The target was a Streptomyces protein annotated as polyketide cyclase / dehydrase and lipid transport.

Target sequence: MANHAISQHIAALAGIPKQSTAAPVLPLPAVKPGHRLVPATVGLPGSVQTIWIECADWCVTDHTQSVGFVEDINHEGEHRKMSLSPSHGDRVPVEVYLSQWPSSAEDKGQPTLAVDLDYEVATYGRTAALALADQLVAFAADVRRLAQTLPDDAPARSQADEALRRVQGGAA

Starting nanobody, numbered sequentially along the chain: DVQLVESGGGLVQPGGSLRLSCAASESKLRRYVIAWYRQGPGEQRELVAVISMKGKTNYADSVKGRFTISRDNAKNMVYLLMSNLRPEDTAVYYCNRYYQEPWGQGTQVTVSS

The predicted pose of the binder on its target:
């Protein structure tokens, strides 16, 4: 799409009076099914500008909240999260979400599944993502089998037990 | 909220090298375009180097070939390696998200004999 056509499209959208049909109007670009046009804030040489970009319906990113280059525009879906809560040590977040980098040669700009393990993110195309899902189901069975070999936990003090001790201690 | 902390400044002789660090405590730097800026005494803050989310870099002409910006997303760090330092590089150095405010405290670099 030519730079000139994009600029005219942006101007038409950004400053729309109630337009009569008396003058010819350039056709708006077709938006792919499942997408919408949204504003994005980008840094250009010598300026910061708002442009309109094609954004998938699953994307929850507010593209106006930070400044990046056009090639940095990316889309993220809602994060599905779990925290690995070990008996000792720090919680480890595990997140999955849809991710797309339209300007990246990686995955040819197509959406991927991102698996985010805090400091590392891996991306999966459709076939690989479905295989990952199958592997996780099988792995969960292994985890359960191993967990079932463990001895019973030591009794944990509940908040009720702590509250009862405080009442009894104060009554003493 | 994105809070960035600069470190690694100090006193060096002309021709020396220094590596500045930019750290975040509660945000993942991989999600942002990060830039280093500097401000000398009585001067306007100027852009020194910028690194995109995917690692593309750009430099001010005054530092090109001497300074290297890099990122280590696994450590959640951005660095500025400064080589062949000159007295003109004396400034407080700041890291921040590109075109964003507010600024941190910065880290002082002094190049003097």
């Amino acid at each position: 799409m030519a730079n000139h056509a994009i600029s005219q499209h942006i101007a038409a959208l950004a400053g729309i009076p109630k337009q009569s049909t008396a003058a010819p109007v350039l056709p708006l670009p077709a938006v792919k099914p499942g997408h919408r046009l949204v504003p994005a804030t980008v840094g250009l040489p010598g300026s910061v500008q708002t442009i309109w970009i094609e954004c998938a319906d699953w994307c929850v990113t507010d593209h106006t909240q930070s400044v990046g280059f056009v090639e940095d525009i990316n889309h993220e879906g809602e994060h599905r999260k779990m925290s690995l809560s070990p008996s000792h040590g720090d919680r480890v977040p595990v997140e999955v979400y849809l991710s797309q980098w339209p300007s990246s040669a990686e995955d040819k700009g197509q959406p991927t599944l991102a698996v985010d393990l805090d400091y590392e993110v891996a991306t999966y195309g459709r076939t690989a993502a479905l295989a990952l899902a199958d592997q996780l189901v099988a792995f969960a069975a292994d985890v359960r089998r191993l967990a079932q070999t463990l001895p019973d936990d030591a009794p944990a003090r509940s908040q009720a037990d702590e509250a009862l001790r405080r009442v009894q201690g104060g009554a003493a | 909220d994105v809070q960035l902390v600069e470190s690694g400044g100090g006193l060096v002789q002309p021709g020396g090298s220094l590596r500045l660090s930019c750290a975040a405590s509660e945000s993942k730097l991989r999600r942002y375009v990060i830039a280093w800026y500097r401000q000398g005494p009585g001067e306007q803050r100027e852009l020194v180097a910028v690194i995109s989310m995917k690692g593309k870099t750009n430099y001010a002409d005054s530092v090109k070939g001497r300074f290297t910006i890099s990122r280590d997303n696994a450590k959640n760090m951005v660095y500025l390696l400064m080589s062949n330092l000159r007295p003109e590089d004396t400034a407080v150095y700041y890291c921040n998200r590109y075109y964003q405010e507010p600024w941190g405290q910065g880290t002082q670099v002094t190049v003097s004999s």

All structures and outcomes here were computed predictions, not laboratory measurements.

## Variant 1: Ser52→Pro

Ser52, in the binder's CDR2, only grazed the target's Asp72. With proline there, the nanobody was predicted to bind more weakly, and the starting design remained the current lead. The variant could not be placed reliably on the target. Proline restricts the backbone and may have distorted the loop.

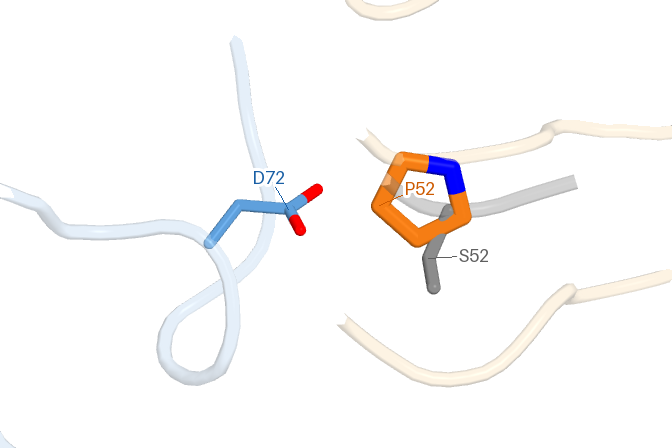
Ser52→Pro near target Asp72, with the old side chain gray, the new one orange and target residues blue. The close-ups each come from a single predicted structure, whose polar contacts are dashed; the text goes by what most predictions agree on, which may be fewer bonds.

## Variant 2: Asn58→Tyr

Asn58, also in CDR2, had no consistent contact with the target. The mutation gave a predicted gain and was carried forward. Tyr58 lay against target Phe69, probably supplying an aromatic partner that the short, polar asparagine could not. Elsewhere in the binder, Met53 gained a backbone hydrogen bond to target Asp72, while Val33 lost contact with that residue.

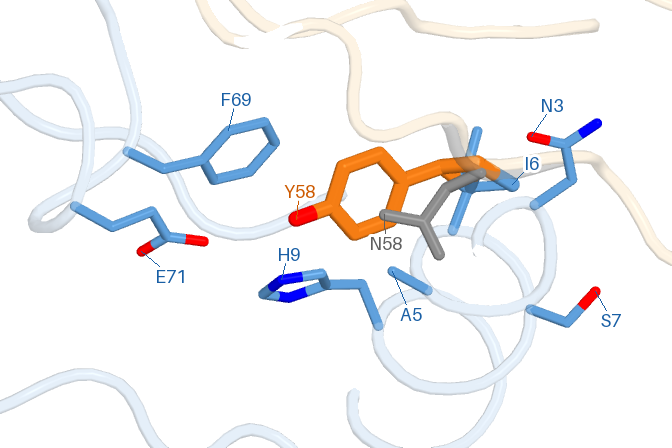
Asn58→Tyr with target residues including Phe69 and Glu71, the old binder overlaid on the new pose.

## Variant 3: Arg30→Tyr + Tyr99→Gly

In CDR1, Arg30 formed a salt bridge with target Asp116, hydrogen-bonded to the Asp118 backbone and touched Val121. In CDR3, Tyr99 hydrogen-bonded to the backbone of target Gly46 and Ser47 and rested on Val48 and Val67.

Predicted affinity was far lower than for the current lead, and no dependable pose emerged. Losing either the charge or the ring could have been responsible.

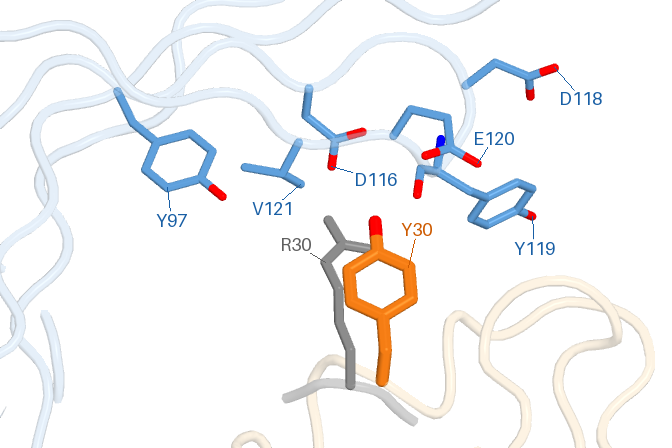
Arg30→Tyr near target Asp116, Asp118 and Val121.

## Variant 4: Tyr98→Leu

The binder's Tyr98, in CDR3, contacted target Gly43, Val67 and Phe69. Leucine left predicted affinity essentially unchanged and was not adopted. Of those partners it kept only Val67, while binder Val33 replaced Met53 in packing against target Asp72. A smaller hydrophobic side chain apparently sufficed at position 98.

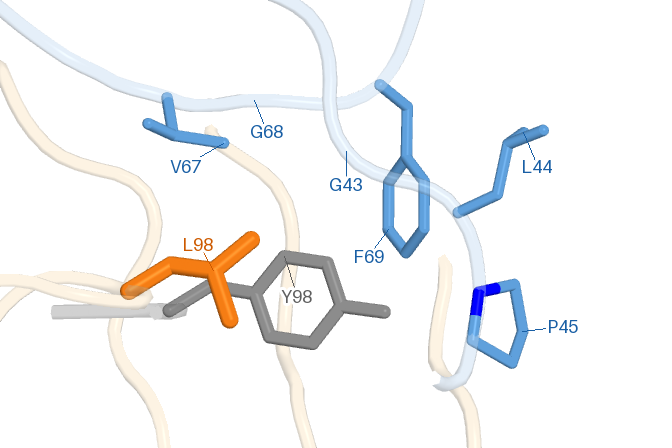
Tyr98→Leu with target Gly43, Val67 and Phe69.

## Variant 5: Arg31→Leu + Met53→Tyr

Arg31, in CDR1, made salt bridges to target Glu76 and Asp116. Met53 sat against target Asp72 and Trp101, with a backbone hydrogen bond to Asp72.

The pair brought a large predicted loss and left the binding mode uncertain, so the current lead stood. Leucine could not pair with the acids, and tyrosine may have been too bulky beside Trp101, but their effects could not be separated.

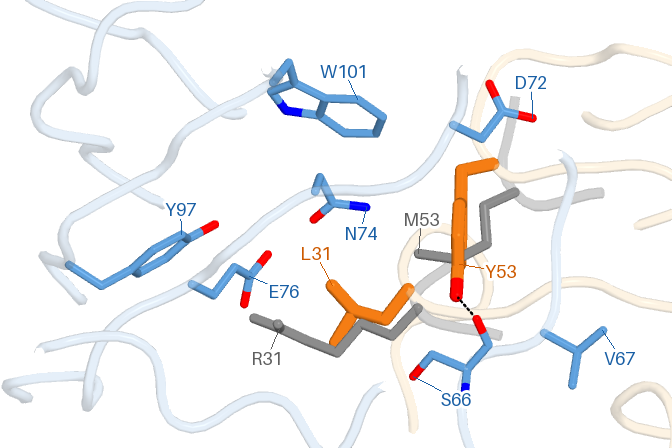
Arg31→Leu + Met53→Tyr with target Asp72, Glu76 and Trp101.

## Variant 6: Lys28→Asn + Arg30→His

Both CDR1 residues formed salt bridges with target Asp116 and hydrogen bonds to the Asp118 backbone. Lys28 also leaned on target Asp118, and Arg30 on Val121.

This variant was predicted to bind much more weakly and was dropped. Its position on the target was unresolved. Shorter, largely uncharged side chains probably suited this acidic patch poorly, although neither mutation was tested alone.

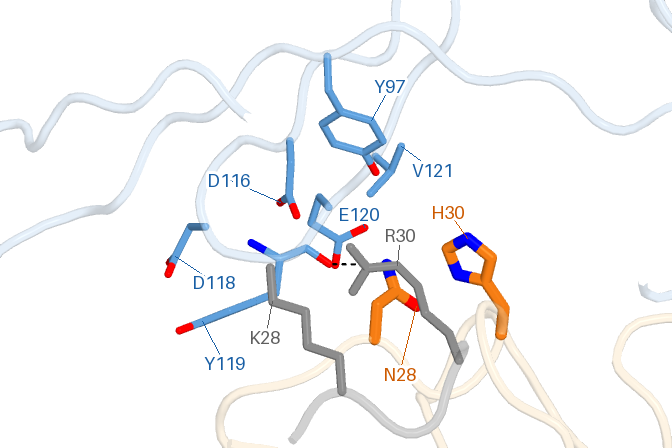
Lys28→Asn + Arg30→His near target Asp116, Asp118 and Val121.

## Variant 7: Ser52→Gly + Met53→Leu

In the current lead, Ser52 touched target Phe69, while Met53 retained its contacts with target Asp72 and Trp101. Mutating both produced a large predicted gain, and this variant became the current lead.

Gly52 merely brushed Phe69 and Asp72, and Leu53 preserved methionine's contacts, including the backbone hydrogen bond. Binder Lys56 now reached target Phe69, and binder Tyr98 reached target Pro45. Glycine may have let the loop settle closer, or leucine may have fitted Trp101 better; the gain belonged to the pair.

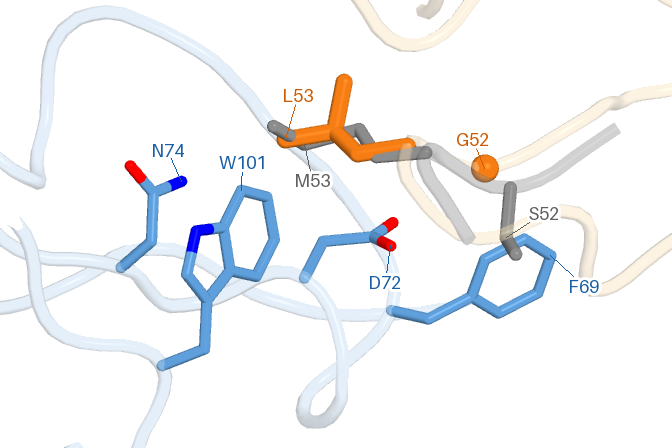
Ser52→Gly + Met53→Leu with target Phe69, Asp72 and Trp101.

## Variant 8: Lys54→Thr

Lys54, in CDR2, rested against target Trp101. With threonine, the nanobody was predicted to bind more tightly, and the mutation was kept.

Thr54 still touched Trp101 and added contact with target Glu71 and a backbone hydrogen bond to Asp72. The compact side chain probably allowed a closer approach, outweighing the loss of binder Arg30's hydrogen bond to the target's Asp118 backbone.

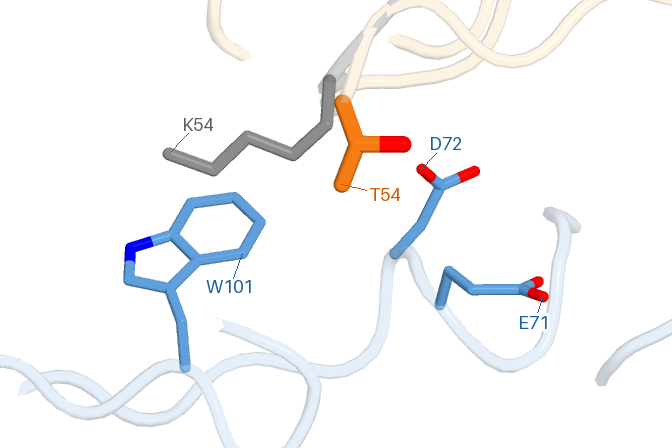
Lys54→Thr with target Glu71, Asp72 and Trp101.

## Variant 9: Arg31→Met + Tyr99→Phe

The binder's Arg31 bridged target Glu76 and Asp116, and its Tyr99 covered target Pro45, Val48 and Val67. Predicted affinity was lower with the two mutations, and neither was retained.

Met31 found no lasting partner, and Phe99 kept the valines but lost Pro45. The missing salt bridges were a plausible cause, though removing the tyrosine hydroxyl may also have mattered.

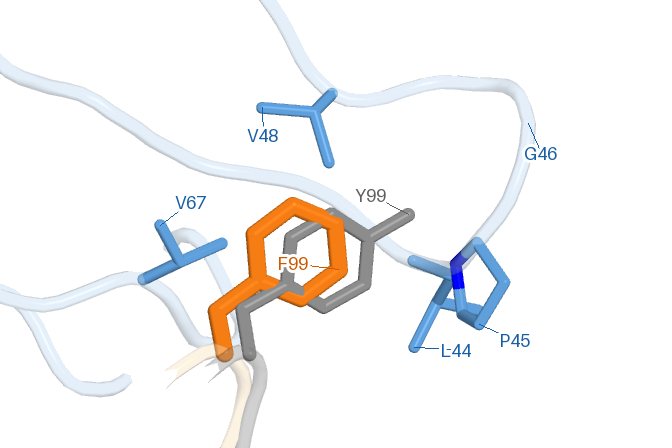
Tyr99→Phe with target Pro45, Val48 and Val67.

## Variant 10: Leu53→Arg

Leu53 lay against target Asp72 and Trp101 and made a backbone hydrogen bond to Asp72. Arginine caused a large predicted loss and was rejected.

Arg53 kept those contacts but formed no salt bridge with Asp72. The binder's CDR1 contacts shifted: Arg30 lost target Asp116 and Val121, and Val33 lost Gly68, while Lys28 and Arg31 met Val121 and Ser27 hydrogen-bonded to Glu120. The long, charged side chain may have pushed the binder into a poorer orientation.

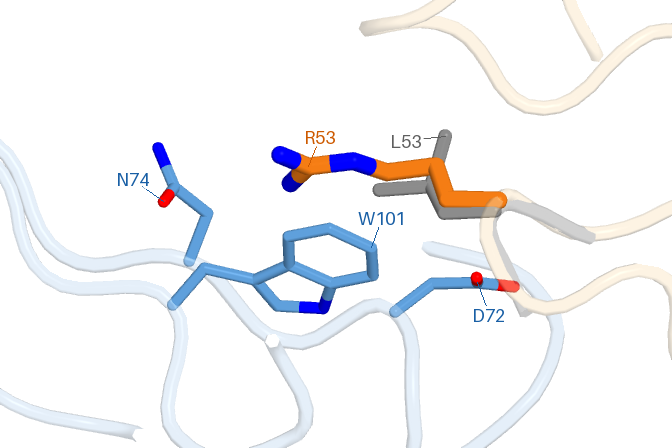
Leu53→Arg with target Asp72 and Trp101, the old binder overlaid on the new pose.

## Variant 11: Val33→Pro

Val33, in CDR1, sat against target Gly68. The proline variant was predicted to bind more weakly than the current lead and was set aside. Pro33 only skimmed target Val67, Gly68 and Asp72, and binder Arg30 lost target Val121. Proline probably fitted less snugly and may have altered the preceding loop.

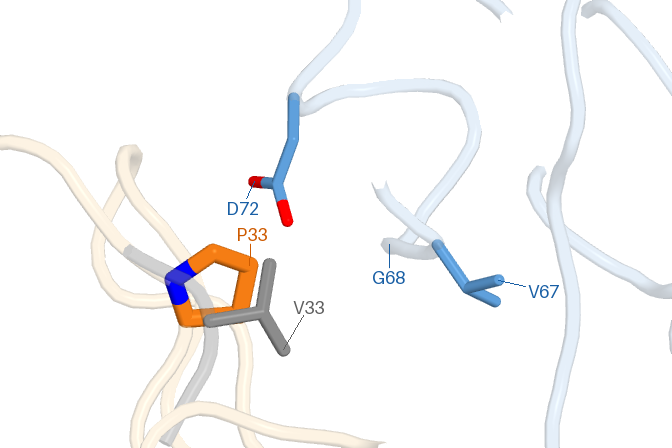
Val33→Pro with target Val67, Gly68 and Asp72.

## Variant 12: Tyr99→Val

The binder's Tyr99 spanned target Pro45, Val48 and Val67. Substituting valine gave a predicted loss, so tyrosine stayed. Val99 made no persistent contact, and a new contact between binder Lys28 and target Asp118 did not compensate. Valine was hydrophobic but apparently too short to reach this patch.

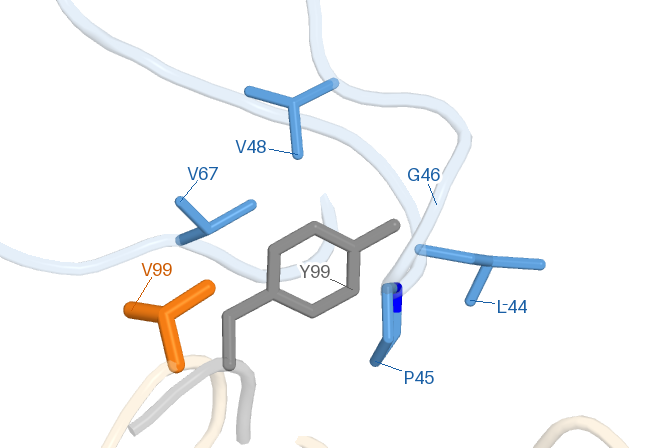
Tyr99→Val with target Pro45, Val48 and Val67.

## Variant 13: Val50→Ile

Val50, in CDR2, touched target Phe69. Isoleucine made no appreciable difference to predicted affinity, and the current lead was unchanged. Ile50 also touched Phe69, suggesting that the extra carbon was tolerated but added little. Binder Lys28 gained contact with target Asp118, and binder Tyr98 hydrogen-bonded to the target's Gly43 backbone, without evident benefit.

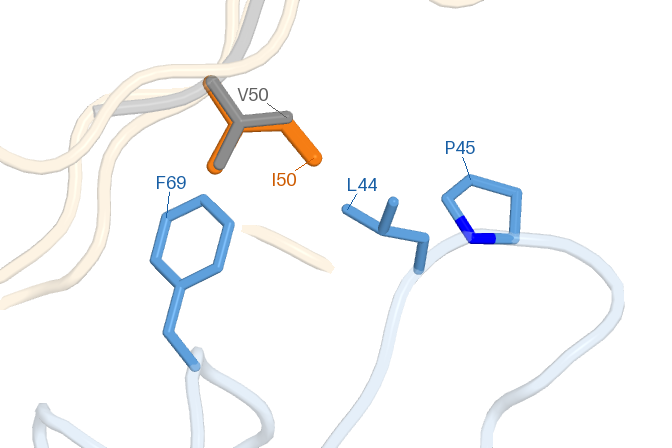
Val50→Ile with target Leu44, Pro45 and Phe69.

## Variant 14: Tyr99→Pro

Proline next replaced the CDR3 tyrosine that covered target Pro45, Val48 and Val67. Predicted affinity was lower, and the mutation was discarded.

Pro99 reached only Val67, and binder Val33 lost target Gly68, although binder Lys28 and Arg30 gained interactions with target Asp118. As with valine, the small side chain probably left too much of the hydrophobic patch uncovered.

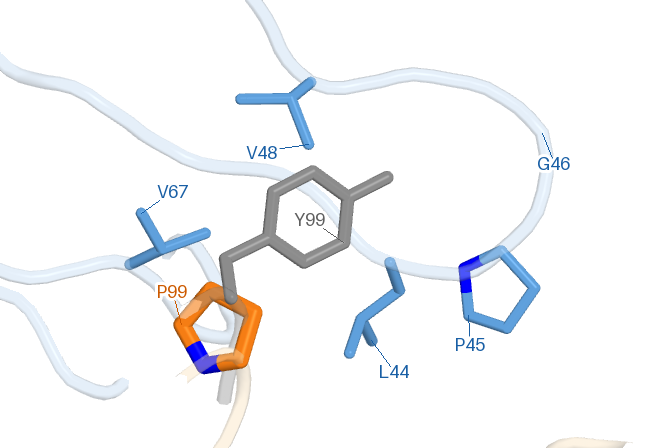
Tyr99→Pro with target Pro45, Val48 and Val67.

## Variant 15: Thr54→Lys + Tyr99→Gly

Thr54 contacted target Glu71 and Trp101 and made a backbone hydrogen bond to Asp72, while Tyr99 lay over target Pro45, Val48 and Val67. The combination was predicted to bind more weakly and was not kept.

Lys54 retained only Trp101, and Gly99 had no stable contact. Both probably contributed, since lysine reversed an earlier predicted gain and other small residues at 99 had fared poorly.

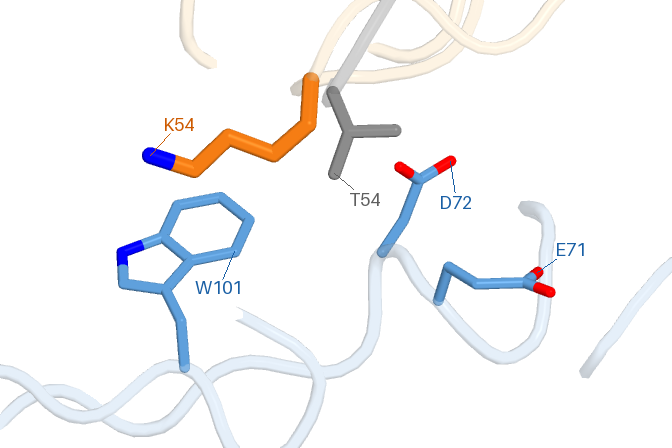
Thr54→Lys with target Glu71, Asp72 and Trp101.

## Variant 16: Gly52→Asn

The binder's Gly52 made only glancing contact with target Phe69 and Asp72. With asparagine, predicted affinity was far lower, so glycine remained.

Asn52 hydrogen-bonded to target Glu71 and pressed against Asp72, and CDR1 gained interactions with target Asp118. However, binder Leu47, Val50 and Thr54 lost their contacts with target Pro45, Phe69 and Glu71, respectively. The added side chain probably wedged the surfaces apart, costing more than its hydrogen bond supplied.

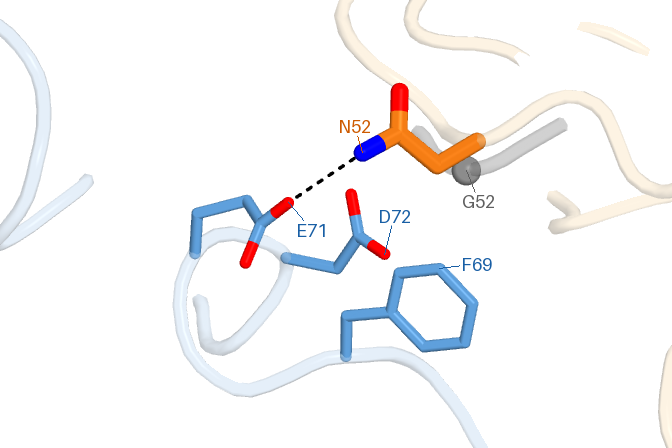
Gly52→Asn with target Phe69, Glu71 and Asp72.

## Variant 17: Gln100→Ser

Gln100, in CDR3, lightly touched target Gln65 and Ser66. The change to serine was neutral for predicted affinity and was not carried forward. Ser100 had no regular partner on the target, suggesting that this peripheral position contributed little.

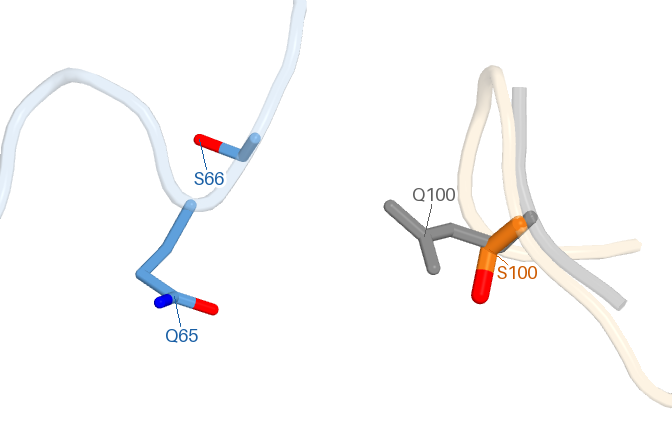
Gln100→Ser near target Gln65 and Ser66.

## Variant 18: Lys56→Tyr

Lys56, in CDR2, lay along target Phe69 and Glu71 and formed a salt bridge with Glu71. A large predicted loss followed its replacement by tyrosine, and the current lead stood.

Tyr56 touched both residues but could not form the salt bridge, and binder Thr54 also lost Glu71. New interactions between CDR1 and target Asp118 did not offset this. Lysine probably suited the site by offering both a hydrocarbon stem for Phe69 and a positive tip for Glu71.

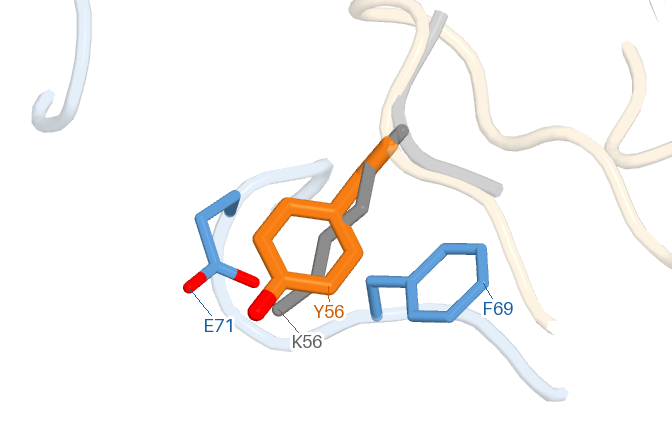
Lys56→Tyr with target Phe69 and Glu71.

## The final design

The best design was variant 8, which carried Ser52→Gly + Met53→Leu + Lys54→Thr + Asn58→Tyr, all in CDR2. It was predicted to bind much more tightly than the starting nanobody, and its interface was modelled with confidence.

Final sequence: DVQLVESGGGLVQPGGSLRLSCAASESKLRRYVIAWYRQGPGEQRELVAVIGLTGKTYYADSVKGRFTISRDNAKNMVYLLMSNLRPEDTAVYYCNRYYQEPWGQGTQVTVSS

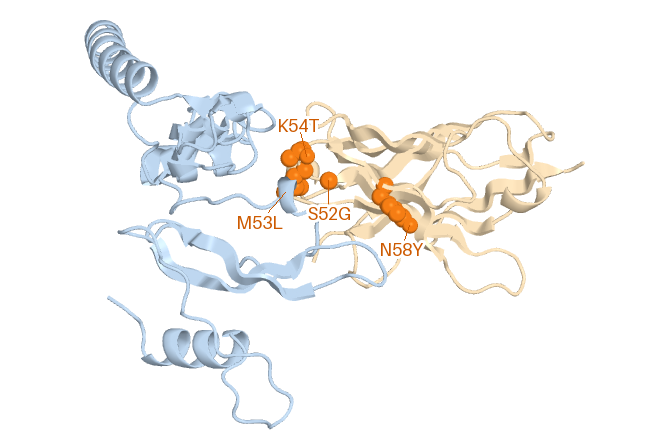
The final complex, with the target pale blue, the binder pale orange and the side chains that differ from the start as orange spheres.

## What the predictions favored

Against target Phe69, Glu71, Asp72 and Trp101, the predictions favored a compact CDR2: glycine at 52 together with leucine at 53, followed by threonine at 54. Lysine at 56 paired with target Glu71, and tyrosine at 58 met target Leu44 and Phe69.

The acidic patch around target Glu76, Asp116 and Asp118 appeared to favor the binder's basic Lys28, Arg30 and Arg31, although these were only mutated in double variants. Target Pro45, Val48 and Val67 favored a large aromatic residue at binder position 99, with tyrosine the best tested. Isoleucine at 50, leucine at 98 and serine at 100 were tolerated.

The substitutions to avoid, by these predictions, were proline or asparagine at 52, arginine at 53, tyrosine at 56, proline at 33, small residues at 99 and, less certainly, any that removed positive charge from CDR1.